Target, a ribbon-helix-helix domain-containing protein from Ignavibacteriota: MIKKIITTVLDPEVKDKLYKYSQENYIPAGKIVANSINEFNNSIKTNRDYKLKFNDFDRIKTETFNCSITEDLFKIVVELSTNLGISKRLLLREIITDFVTQKL

Starting design, a 69-residue minibinder: SEEEAERELREEAREAARDLGRIEDRKLARRGVSPEERRRLVAELERRKYREILRQLRELWRRQQAEAQ

Structure prediction before any mutation:
Amino acid sequence: MIKKIITTVLDPEVKDKLYKYSQENYIPAGKIVANSINEFNNSIKTNRDYKLKFNDFDRIKTETFNCSITEDLFKIVVELSTNLGISKRLLLREIITDFVTQKL
Amino acid sequence: SEEEAERELREEAREAARDLGRIEDRKLARRGVSPEERRRLVAELERRKYREILRQLRELWRRQQAEAQ
């Protein structure tokens, strides 16, 4: 299996912005996700105090988001989620949300 | 194999649907919905989301297979 298919949940506004950026720039959504994972992983290495917000599941409408990433990136997400003590889906939600809101 | 891929898609869809169910349960509890009614509403949501997500995952998987041709 060349790539892993993953699912998370995103705020509708974040999902819309991600797909809009993907369409406008001809970048597959999976590549945007890959960039967000790599950037978060690098940020943790260079800034031990870097933190994501992990607090909003209860208060906002969420929508499913599905994409494919390489097996190497999937292993990184699993390792990070384990070390942080949170689910893979929560970690992905926060990583993607941060990237989309701050970089796009 | 196709059988292994299908099992992985079903497991991912099940886990995602459960997470959505947990979110909904917390929202309903905050609104004061009884535990019994919450269990019924959450179960219904989880079944619906599981089917929806699995359909989406199967479509994504098929597109990947076609691109690898």

The target's site includes strand residues K4 to T7, V9, T64 and N66 to S68, loop residues F57 to R59 and S87, and helical residues F74 and K88 to L90. All structures and binding outcomes here are computed, not measured. Every mutation is in the binder and is made on the best design so far, initially the starting design, which has no reliably modelled binding position.

## Design 1: Q56G/L60Q

Does Q56G/L60Q disrupt the binder's association with the target?

Result: Yes, predicted association weakens. Both positions lie in the binder's second helix. Glycine tends to loosen helices and glutamine replaces a hydrophobic side chain, but neither version docks reliably, so contacts cannot explain the loss.

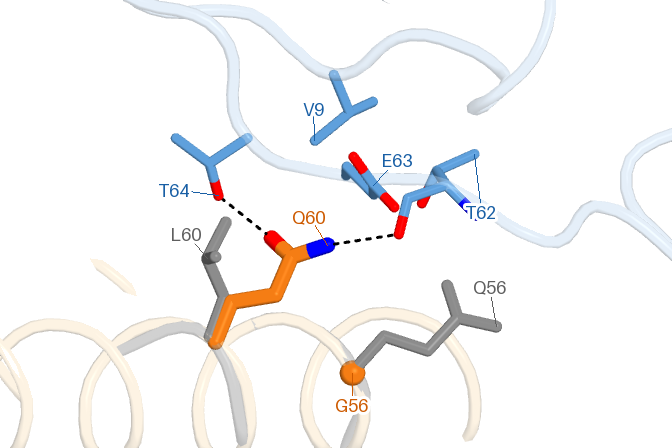
Q56G/L60Q near target V9, T62, E63 and T64, with the old binder laid onto the new pose, old side chains gray, new ones orange and target residues blue. In every panel, a dashed line is a polar contact in that particular model; some don't hold up in repeat predictions, and the text doesn't count them.

## Design 2: E8M/D19V

Should E8M/D19V be avoided?

Result: Yes, predicted binding drops. Two acids in the binder's first helix become hydrophobic. The placement remains uncertain, so the cause is unclear.

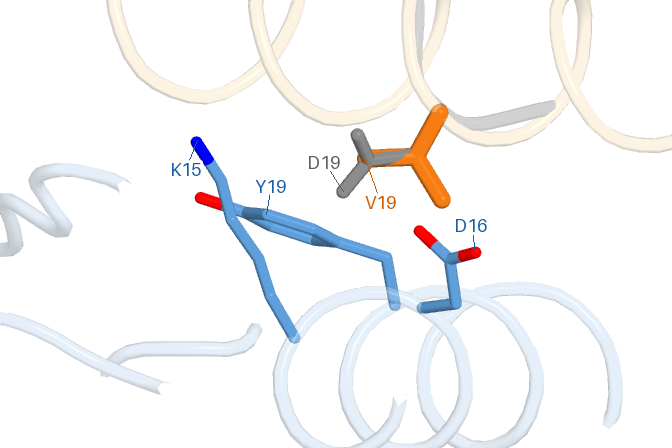
D19V with target K15, D16 and Y19, the old binder laid onto the new pose.

## Design 3: E8L/E12K

Does E8L/E12K improve complementarity at the interface with the target?

Result: No, modelled binding worsens. The first helix loses two negative charges and gains a positive one. Again, there are no dependable contacts to compare.

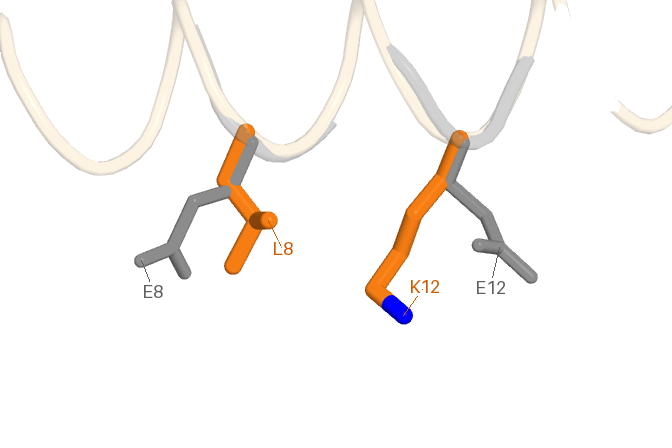
E8L/E12K, the old binder laid onto the new pose, with no target residue close enough to draw.

## Design 4: Q64E

What happens to binding in the Q64E variant?

Result: It is predicted to stay about the same. Adding a negative charge near the end of the second helix leaves the placement unresolved. The starting design remains the best so far.

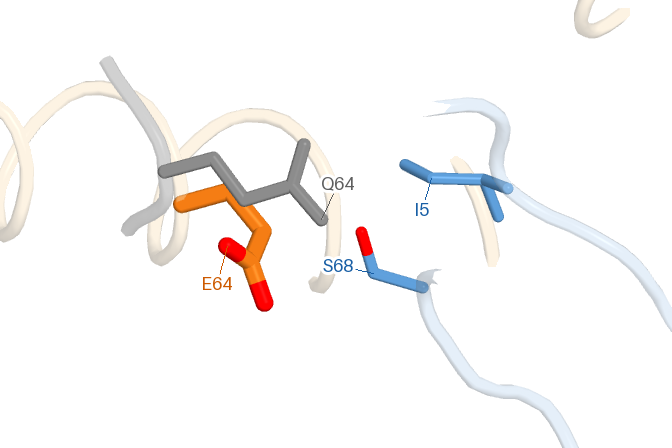
Q64E with target I5 and S68.

## Design 5: Q56E/Q64E

What's the likely effect of Q56E/Q64E?

Result: A predicted gain in binding. The binder now takes a defined position, with E56 hydrogen-bonding to target T64 and N66, and E64 resting against target S68. Carboxylates are good acceptors for such hydroxyl and amide groups. Since Q64E alone changes little, Q56E appears important, either by itself or in combination. Both mutations are carried forward.

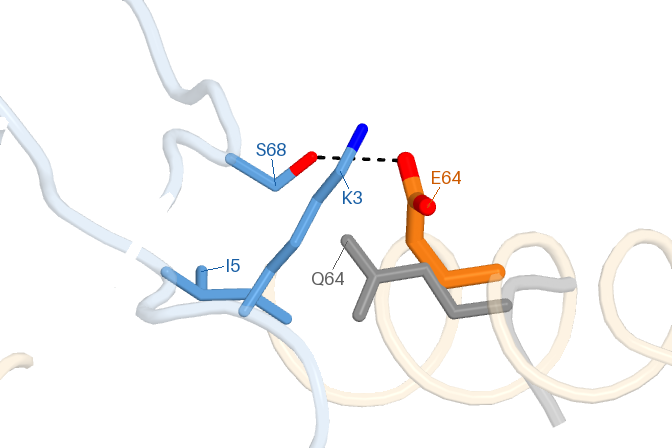
Q64E with target K3, I5 and S68.

## Design 6: L9V/E12Q

Does L9V/E12Q disrupt the binder's association with the target?

Result: Yes, the model predicts weaker association. In the first helix, L9 lies against target I5. Binder E12 packs against target I6 and T7, hydrogen-bonds to the T7 backbone and forms salt bridges with target K88 and R89. Valine has less reach and glutamine has no charge, so either could explain why the variant no longer docks reliably.

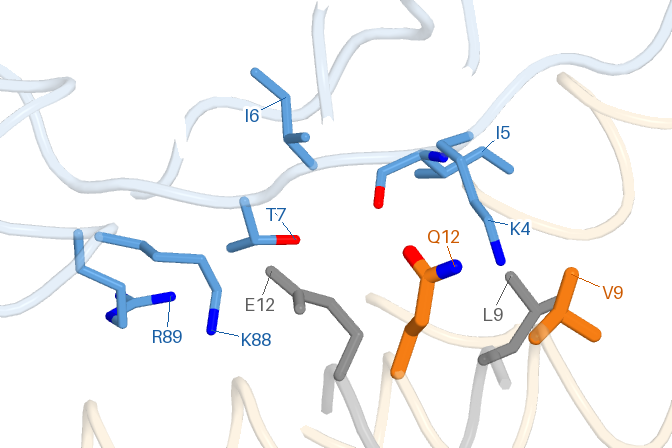
L9V/E12Q with target K4 to T7, K88 and R89.

## Design 7: E12M/I23F

Should E12M/I23F be avoided?

Result: Yes, computed binding falls, and the placement becomes uncertain. Methionine cannot reproduce the salt bridges of binder E12. Further along the first helix, I23 only grazes target F57, and phenylalanine adds bulk there. The two effects cannot be separated.

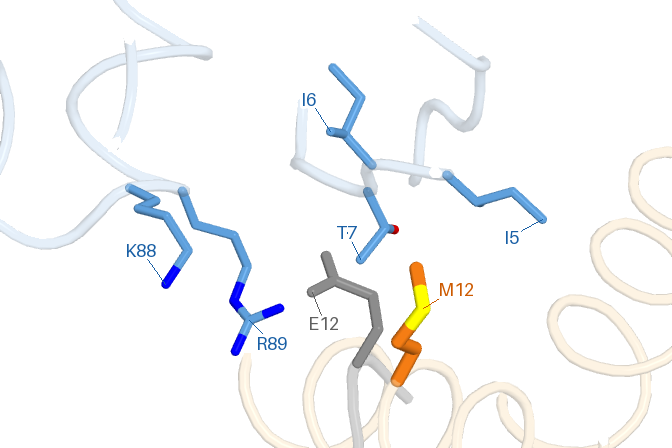
E12M with target I5, I6, T7, K88 and R89.

## Design 8: A5I/E64R

Does A5I/E64R improve complementarity at the interface with the target?

Result: No, predicted binding worsens, with no dependable binding position. Binder A5, early in the first helix, has no lasting target contact, whereas E64 sits against target S68. A long, positive arginine may fit poorly there, though the isoleucine could also contribute.

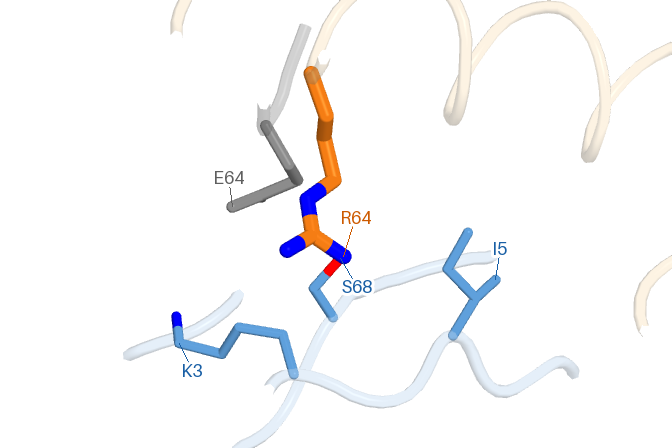
E64R with target K3, I5 and S68.

## Design 9: E8D/E56R

What happens to binding in the E8D/E56R variant?

Result: It is expected to go down. Binder E8 forms a salt bridge with target K4, which the shorter aspartate may struggle to reach. At binder position 56, arginine replaces an acceptor for target T64 and N66 with a larger, positive donor. Either could account for the loss of a defined position.

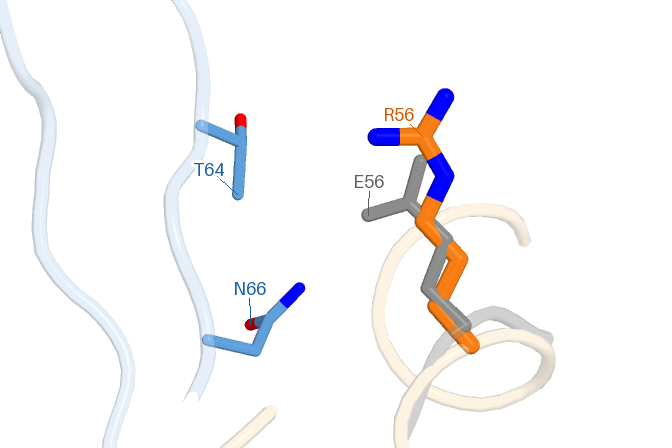
E56R with target T64 and N66.

## Design 10: E12V

What's the likely effect of E12V?

Result: A predicted loss in binding, and the binder no longer settles in place. This time the change at position 12 stands alone. Valine's short, nonpolar side chain can neither pair with target K88 and R89 nor hydrogen-bond to the target T7 backbone, suggesting that these polar contacts anchor the first helix.

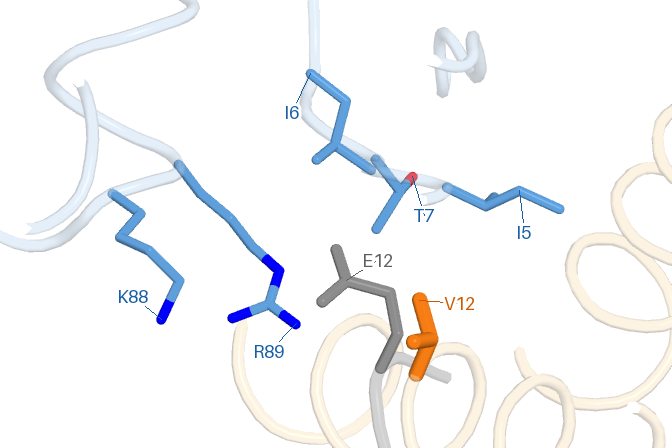
E12V with target I5, I6, T7, K88 and R89.

## Design 11: L57E

Does L57E disrupt the binder's association with the target?

Result: Yes, predicted association falls sharply. Binder L57, in the second helix, packs against target I5 and N66, while the glutamate variant has no reliable placement. Pressing a negative charge against the hydrophobic I5 side chain is probably costly, because the carboxylate must shed water without gaining a charged partner.

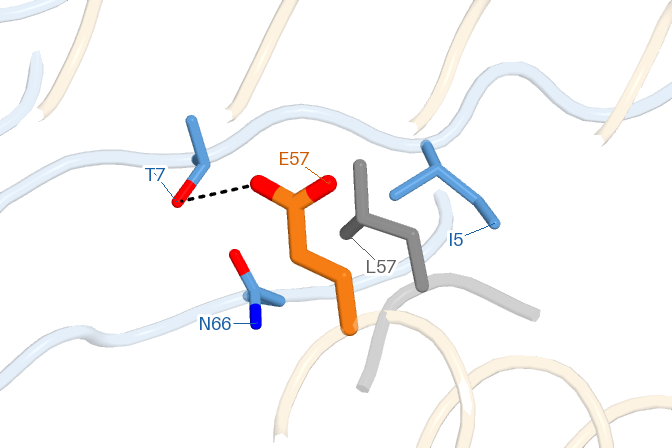
L57E with target I5, T7 and N66.

## Design 12: E56D

Should E56D be avoided?

Result: Not necessarily; it is about neutral in the prediction. The shorter aspartate gives up the hydrogen bonds to target T64 and N66 and only brushes N66. Those bonds therefore seem dispensable, and the negative charge may matter more than the exact reach. The best design so far keeps E56.

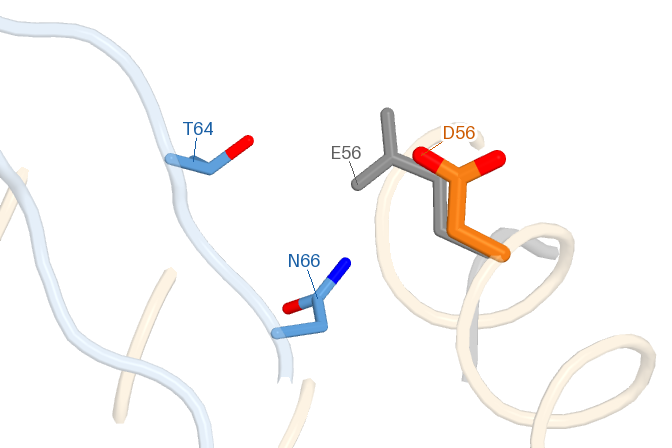
E56D with target T64 and N66.

## Design 13: E12D

Does E12D improve complementarity at the interface with the target?

Result: No, modelled binding worsens, and the docking becomes uncertain. Aspartate keeps the charge but is one carbon shorter. Unlike position 56, binder position 12 seems to need glutamate's length to reach the target's T7 backbone, K88 and R89 together.

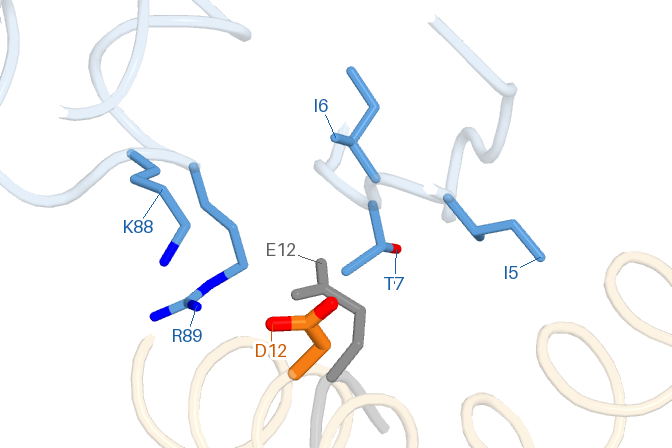
E12D with target I5, I6, T7, K88 and R89.

## Design 14: E15R/E64A

What happens to binding in the E15R/E64A variant?

Result: It is predicted to decline, leaving no settled position. Binder E15, a helical turn beyond E12, forms a salt bridge with target K88, and arginine would turn that attraction into repulsion. Alanine also trims the side chain that meets target S68, so the charge reversal may not be the only cause.

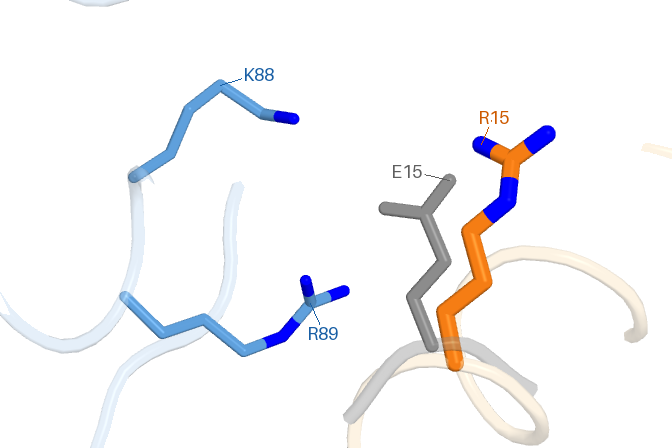
E15R with target K88 and R89.

## Design 15: A16D/I23W

What's the likely effect of A16D/I23W?

Result: Weaker predicted binding, without a trustworthy placement. Binder A16 packs against target T7, where a larger, charged aspartate may not fit. Tryptophan could also crowd the target loop around F57, which I23 only skims. Both aromatic substitutions at position 23 come with a second mutation, so neither can be judged alone.

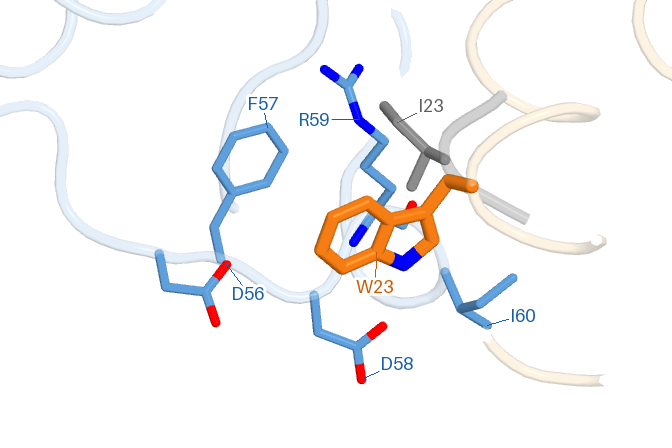
I23W with target D56, F57, D58, R59 and I60.

## Design 16: L57H

Does L57H disrupt the binder's association with the target?

Result: No, predicted association is strongly promoted. Histidine keeps leucine's packing against target I5 and N66 and adds hydrogen bonds to target T7 and N66, although binder W61 loses its contact with I5. The largely neutral ring seems to suit this partly hydrophobic, partly polar surface: leucine supplies only packing, and glutamate brings an unpaired charge. L57H is carried forward.

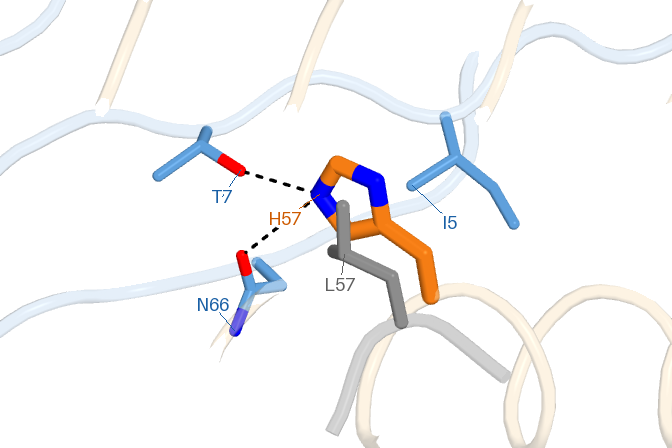
L57H with target I5, T7 and N66.

## Design 17: L9M/R26A

Should L9M/R26A be avoided?

Result: No, it boosts predicted binding. Like leucine, methionine at binder position 9 packs against target I5, and its flexible chain may fit more comfortably. Later in the first helix, alanine gives up the contact that R26 makes with target D58. The contacts do not clearly explain the gain, and neither mutation is tested alone. Both are kept.

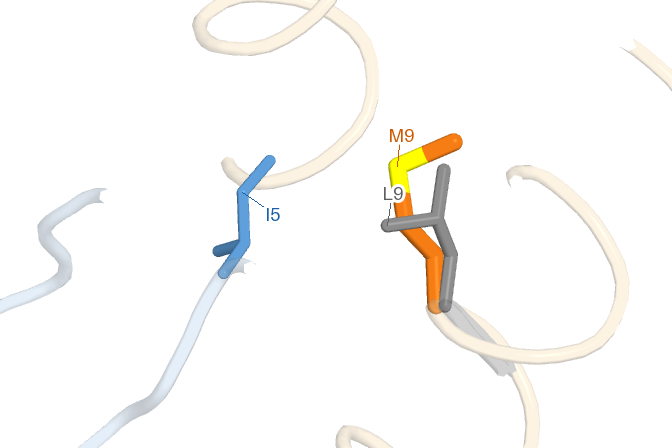
L9M with target I5.

## What the target wants

The best design overall carries L9M/R26A/Q56E/L57H/Q64E. It has a confidently modelled interface and far better predicted binding than the start.

Final design: SEEEAEREMREEAREAARDLGRIEDAKLARRGVSPEERRRLVAELERRKYREILREHRELWRREQAEAQ

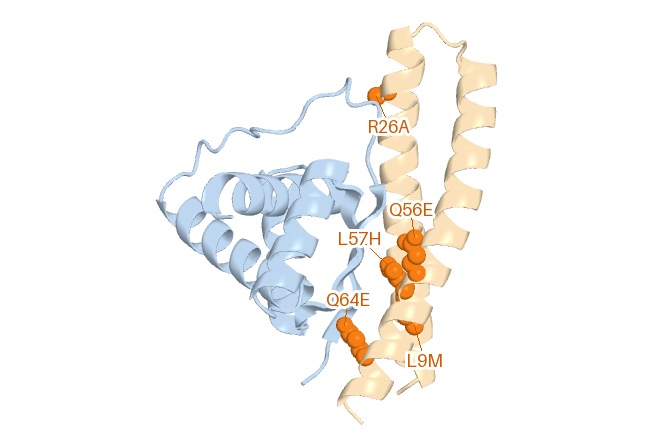
The whole final complex, with the target pale blue, the binder pale orange and side chains that differ from the start as orange spheres.

The predictions favor a binder that covers the target's strands with a mix of packing and hydrogen bonding. The clearest preference is for histidine at binder position 57, against target I5, T7 and N66. Hydrophobic side chains surround it: binder M9 and L60 meet target I5, with L60 also reaching N66 and C67. Binder A16 and I53 meet target T7, and binder L20 meets target V9.

They also favor acids facing target K88 and R89. Binder position 12 appears to need a full-length glutamate, supported by salt bridges from E15 and D19. On the second helix, position 56 accepts either acid, and E64 hydrogen-bonds to target S68. Binder R30 pairs with target D58, though that contact is not tested by mutation.

The changes most clearly disfavored in the predictions are a glutamate at binder position 57 and a shorter side chain at position 12, even one that keeps the charge. Positive residues at binder positions 15, 56 and 64, and aromatics at 23, also look unpromising, but that evidence comes only from paired mutations.